Editing a minibinder against the PilZ domain of YcgR

The starting design was an 82-residue, three-helix minibinder that lay mainly against loops of its target, the PilZ domain of the flagellar brake protein YcgR from Leptothrix cholodnii. All structures and binding effects described here were predicted rather than measured.

Target sequence: QRRDGFRVRPVGHACPELQLRVSGPTDTELTLRVLDLSHGGLALFLPDDQPALPVGTSVRAARLALDPLTQVQVALRVVHVAPLKESAHGSRLGCEIEGLSGVASRTLQRYID

Starting binder: MKKLLKEAKALYDELEKVASRFEGMPGADAVMESARRLRAKLAKAIKELEKDPSPESYERAQDIYERARRLYNILERALRRQ

Folding the sequences together gives this model.
């Protein structure tokens, strides 16, 4: 019985984007690159040419595209904002994931693992 | 070259003006912060291009200018919808 012949796809390489709409003075729909995923959160790249999303910003129905065939709806709250190095031309948004269905939660957990 | 510097300096001022028009609106602080950060990058790129004109400093200034222009356009469009 062989144990080493099959691999699971690496986490982080297959999770390209999060689509969300932010209410506010600019009222924009954004598609942001996901920088990393973890148990209760994710980090997003917000380009410098988009309005800032301050700590406390909530999005109830963001769509997380884990790969071309796998999408989950998540609720998010921005809990941390940090500028990236100047050459990256953007900020890292640390977000807490909220309000997952049991199916969505299992899907996300499997993708992280 | 000199055209980019002229346009970038003008945008530096215009971005502040457009952002300030959000004063008093909910979420104005985030708009002002966005403008502040990008204006700072634009000012740095202008200074670097003036100090050491090169293909590299020109490309950096052009890139920051285009990013600042995009933010300006987003803000200006939002104000027109008011």
């Amino acid at each position: 019985q062989r144990r080493d012949g099959f691999r699971v796809r690496p986490v982080g390489h297959a999770c390209p984007e999060l689509q969300l709409r932010v209410s506010g003075p600019t009222d924009t729909e954004l598609t942001l690159r996901v920088l990393d995923l973890s148990h209760g959160g994710l980090a997003l790249f917000l380009p410098d040419d988009q309005p800032a999303l301050p700590v406390g910003t909530s999005v109830r129905a963001a769509r997380l595209a884990l790969d071309p065939l796998t999408q989950v709806q998540v609720a998010l709250r921005v809990v941390h904002v940090a500028p990236l190095k100047e050459s990256a031309h953007g900020s890292r948004l640390g977000c807490e994931i909220e309000g997952l269905s049991g199916v969505a939660s299992r899907t996300l957990q499997r993708y992280i693992d | 070259m000199k055209k980019l510097l002229k346009e970038a300096k003008a945008l530096y001022d215009e971005l502040e003006k457009v952002a300030s028009r959000f004063e008093g609106m909910p979420g104005a602080d985030a708009v002002m912060e966005s403008a502040r950060r990008l204006r700072a990058k634009l000012a740095k790129a202008i200074k670097e291009l003036e100090k050491d004109p090169s293909p590299e400093s020109y490309e950096r200034a052009q890139d920051i200018y285009e990013r600042a222009r995009r933010l300006y356009n987003i803000l200006e469009r939002a104000l027109r919808r008011q």

On the binder's helix 1, Phe22 rested against target Pro25. Helix 2 set Ala30 and Ser34 at target Ala52, and Leu38 and Lys41 at target Asp48. Helix 3 brought Asp63 and Arg67 to target His89, Arg70 and Leu71 to target Asp49, and Ile74, Ala78 and Arg81 to target Thr26. Each step edited the best design so far, called the reference, and was judged against it.

Following p.Asp63Ser + p.Gln82Met in step 1, the binder was predicted to bind about as strongly as before. Serine gave up the hydrogen bond from helix 3 to target His89, and the C-terminal methionine found no lasting partner. That bond therefore seemed dispensable. The reference stayed.

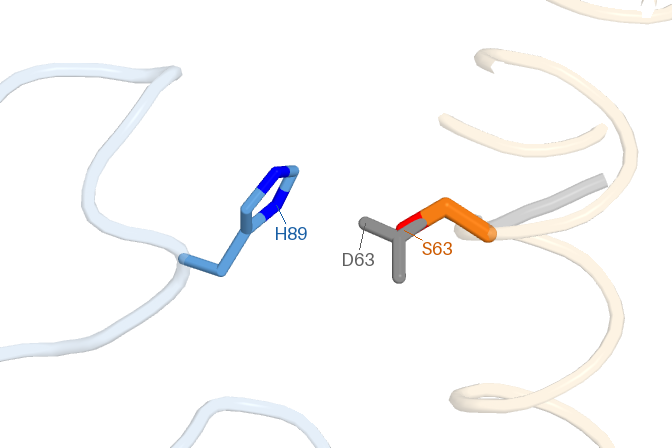
The edit p.Asp63Ser beside target His89, with the old side chain gray, the new one orange and the target blue. Throughout, dashed lines are the polar contacts of just the one model drawn; the text goes by what most predictions agree on, which may be fewer bonds.

In step 2, p.Arg81Thr + p.Gln82Trp slightly weakened predicted binding. Tryptophan lay against target Pro25, which glutamine had only grazed, but threonine lost arginine's hydrogen bond to the backbone of target Thr26. The added packing perhaps fell short of repaying that loss, and neither edit was kept.

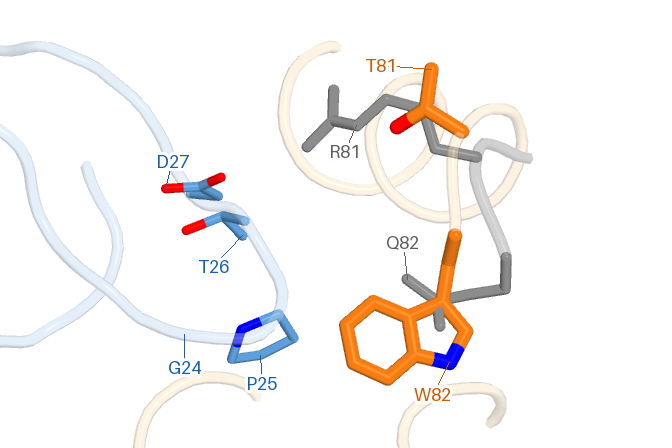
The edits p.Arg81Thr + p.Gln82Trp with target Pro25, Thr26 and Asp27.

For step 3, p.Pro26Met + p.Ala30Val, the call was that predicted binding went down. The binder's loop residue Pro26 had skimmed target Pro25, while its Ala30 had sat against target Ala52 and Pro54. Branched valine may have fitted poorly there, but the complex could not be modelled reliably and neither edit was tested alone. Both were dropped.

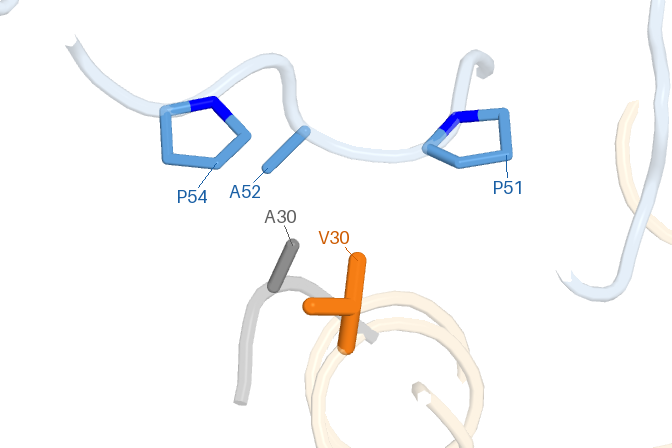
The edit p.Ala30Val with target Pro51, Ala52 and Pro54.

Following p.Arg67Thr + p.Arg81His in step 4, the binder was expected to bind far more weakly. These helix 3 arginines had reached target His89 and the backbone of target Thr26, respectively. Shorter side chains may have released both attachments, although the new placement was too uncertain to show it. The reference stood.

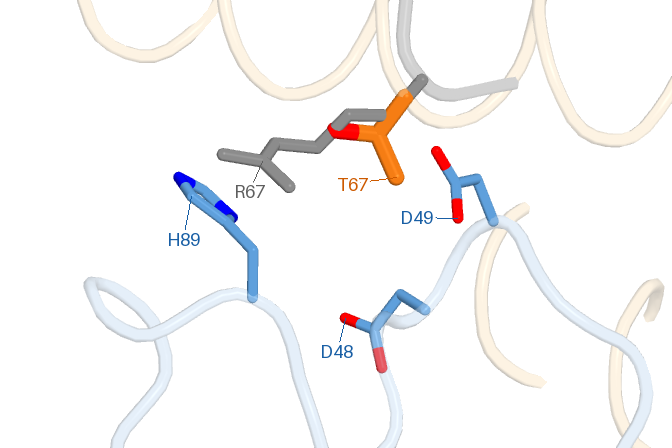
The edit p.Arg67Thr with target Asp48, Asp49 and His89.

In step 5, p.Met25Phe had essentially no effect on predicted binding. The binder's loop methionine had only brushed target Pro25, and phenylalanine made no stable contact. Binder Arg81 gained a salt bridge to target Asp27 but also approached the like charge of target Arg21, effects that may have cancelled. The edit was set aside.

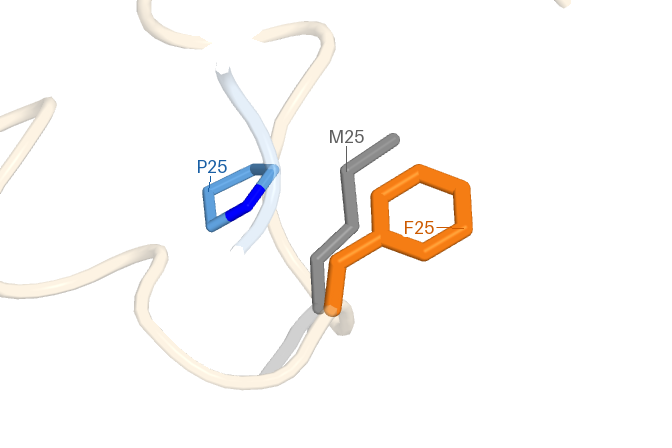
The edit p.Met25Phe with target Pro25.

For step 6, p.Ala30Pro + p.Ala78Gly, the call was that predicted binding went up. Proline, early in helix 2, kept alanine's contacts with target Ala52 and Pro54. On helix 3, glycine retained only a light touch on target Pro25 and Thr26, while Leu71 gained contact with target Gln50. Proline may have stiffened the helix start, or glycine may have made room; their effects were not separated. This design became the reference.

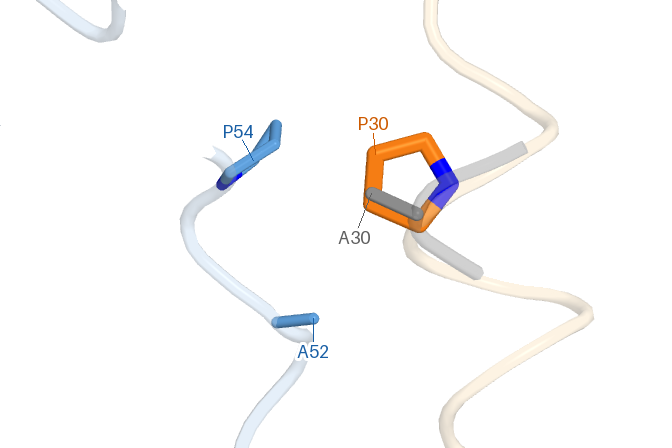
The edit p.Ala30Pro with target Ala52 and Pro54.

Following p.Leu71Lys + p.Arg81His in step 7, the binder was predicted to bind far more weakly. Its leucine had covered target Asp49, Gln50 and Pro51, and its arginine had hydrogen-bonded to the backbone of target Asp27. No dependable arrangement emerged. Burying a long, charged lysine could have been costly, but histidine might also have been responsible. Both edits were discarded.

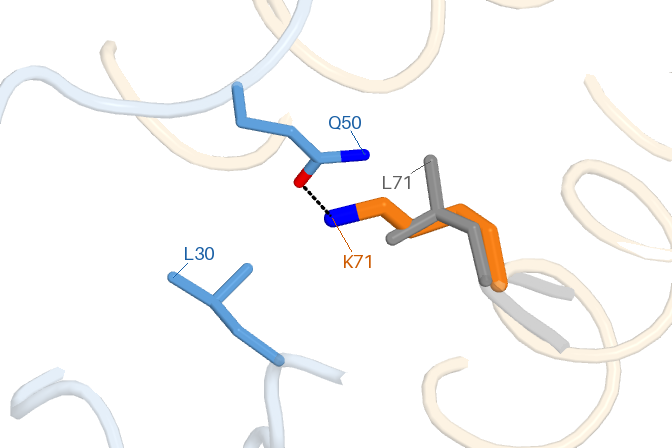
The edit p.Leu71Lys with target Leu30 and Gln50, the old binder overlaid on the new pose.

In step 8, p.Leu71Asn + p.Arg81Glu improved predicted binding. Asparagine exchanged leucine's broader packing for a hydrogen bond to the backbone of target Asp49, while still resting on that residue. Glutamate made no lasting contact, and binder Val31 now met target Thr26 and Pro51. A compact amide plausibly suited the exposed loop backbone, though the credit belonged to the pair, which entered the reference.

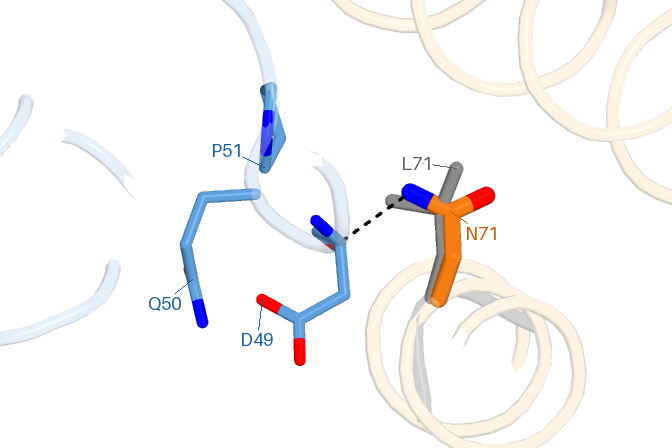
The edit p.Leu71Asn with target Asp49, Gln50 and Pro51.

For step 9, p.Ala28Met, the call was that predicted binding fell sharply. At the start of helix 2, methionine pressed against target Pro25, which alanine had scarcely reached. Other contacts appeared too, but binder Pro30 lost target Ala52 and Pro54, and binder Val31 lost target Thr26. The extra bulk apparently levered the helix out of its seat, so a local gain came at a wider cost. The edit was rejected.

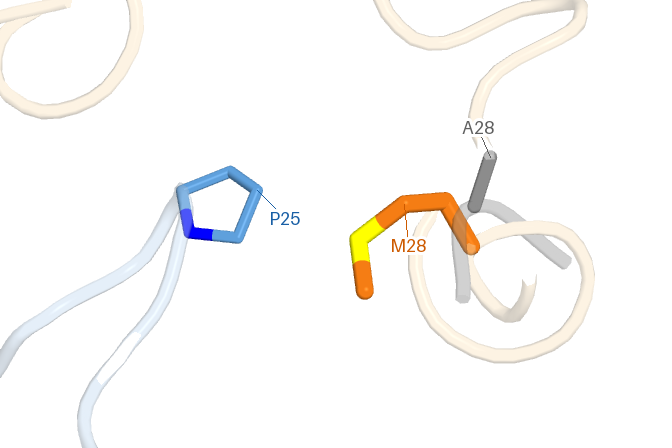
The edit p.Ala28Met with target Pro25, the old binder overlaid on the new pose.

Following p.Pro30Ser + p.Leu38Met in step 10, the binder was expected to bind about as strongly as before. On helix 2, serine hydrogen-bonded to the backbone of target Ala52 but gave up target Pro54, while methionine took over leucine's contact with target Asp48. Among other shifts, binder Lys41 gained a hydrogen bond to target His89, and binder Arg67 lost a salt bridge to target Asp48. The exchanges seemed to balance, and the reference stayed.

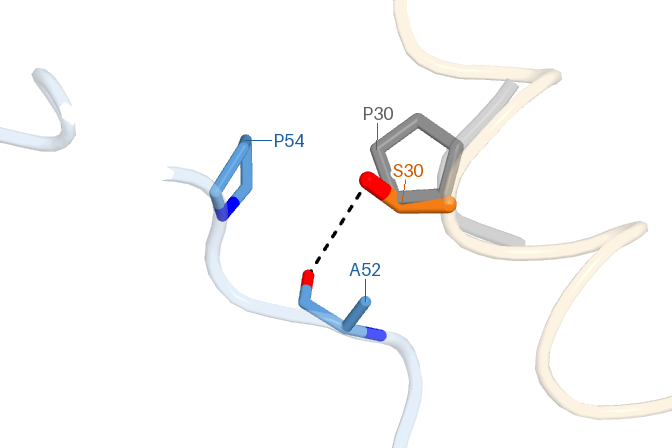
The edit p.Pro30Ser with target Ala52 and Pro54.

In step 11, p.Ala28Gly slightly improved predicted binding. Glycine, like alanine, only grazed target Pro25, and binder Asp63 lost its hydrogen bond to target His89. These contacts did not explain the gain, although it agreed with the earlier penalty for bulk here. The edit joined the reference.

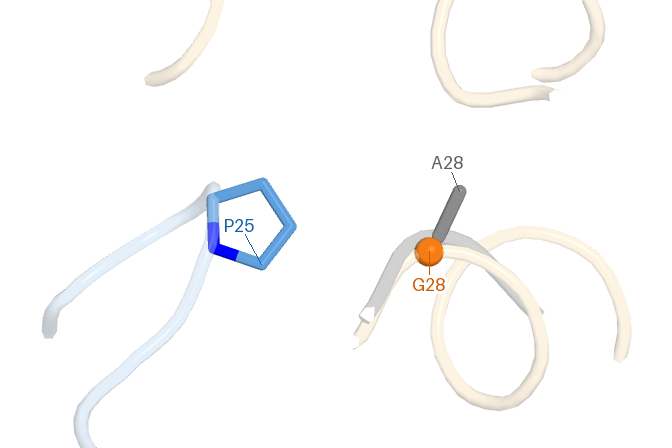
The edit p.Ala28Gly with target Pro25.

For step 12, p.Gly28Ile + p.Ile74Met, the call was that predicted binding dropped steeply. Isoleucine returned bulk to the start of helix 2, while flexible methionine replaced the branched helix 3 side chain spanning target Thr26 and Pro51. Either could have spoiled the fit, and there was no trustworthy model of the complex to consult. Neither was kept.

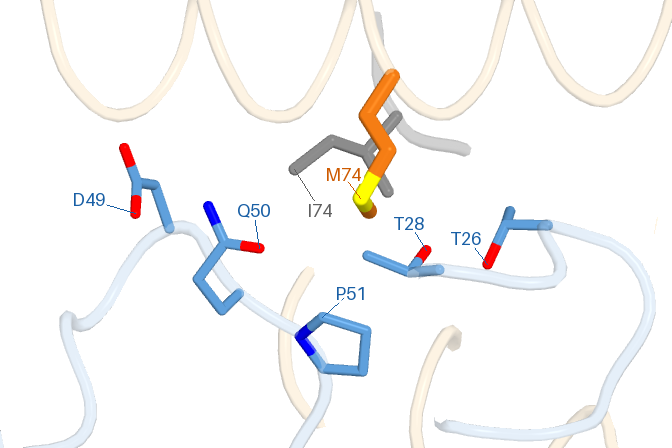
The edit p.Ile74Met with target Thr26, Gln50 and Pro51.

Following p.Ile74Asn in step 13, the binder was predicted to bind far more weakly. Its placement was again uncertain, but this edit stood alone. Polar asparagine probably could not replace isoleucine's hydrophobic packing against target Thr26 and Pro51. The reference kept isoleucine.

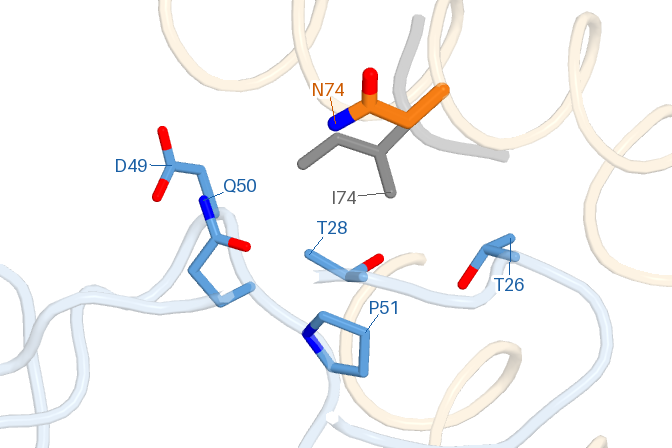
The edit p.Ile74Asn with target Thr26, Gln50 and Pro51.

In step 14, p.Asn71Leu + p.Glu81Arg weakened predicted binding. Leucine regained target Gln50 and Pro51 but lost the hydrogen bond to the backbone of target Asp49. Arginine formed a salt bridge with target Asp27 yet sat near target Arg21, and binder Val31 lost target Thr26. The lost contacts or the charge repulsion may have outweighed the gains. This reversal supported step 8 and was not adopted.

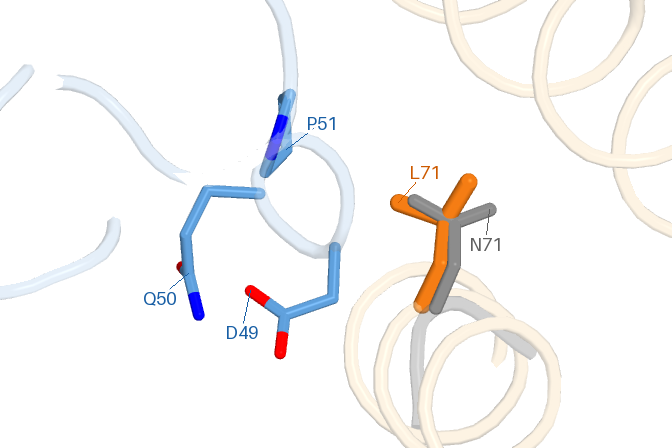
The edit p.Asn71Leu with target Asp49, Gln50 and Pro51.

The best design overall was the reference from step 11, carrying p.Ala28Gly + p.Ala30Pro + p.Leu71Asn + p.Ala78Gly + p.Arg81Glu. Its interface was modelled with confidence, and its predicted binding was far better than the starting design's.

Final binder: MKKLLKEAKALYDELEKVASRFEGMPGGDPVMESARRLRAKLAKAIKELEKDPSPESYERAQDIYERARRNYNILERGLREQ

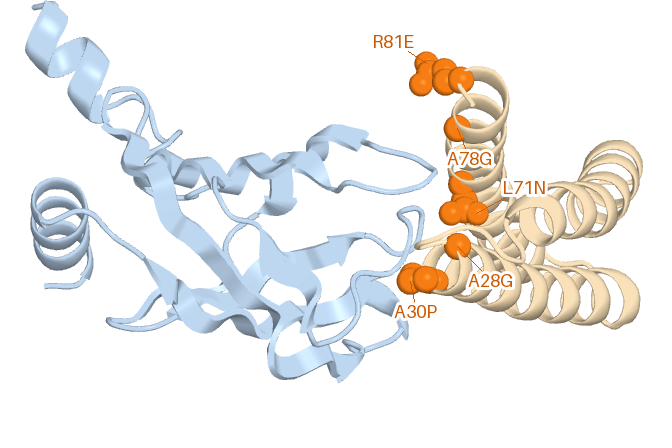
The final complex, with the target pale blue, the binder pale orange and side chains that differ from the start as orange spheres.

Against this target, the predictions favored compact hydrophobic side chains on the proline-bearing loops, with hydrogen bonds to loop backbone. Binder Ile74 had the clearest support, sharing target Thr26 and Pro51 with binder Val31, while binder Phe22 covered target Pro25. Binder Ser34 and Asn71 bonded to the backbone of target Ala52 and Asp49, respectively. The binder's positive Lys41, Arg67 and Arg70 met the acidic target pair Asp48 and Asp49, though none was tested alone.

Within the binder, the predictions also favored a very small residue at 28, Pro30 together with Gly78, and Asn71 together with Glu81; serine at 30 was tolerated alongside Met38. They argued against bulk at 28 and a polar amide at 74 and, less certainly because those edits came in pairs, against Val30, Thr67, Lys71, Met74 and His81.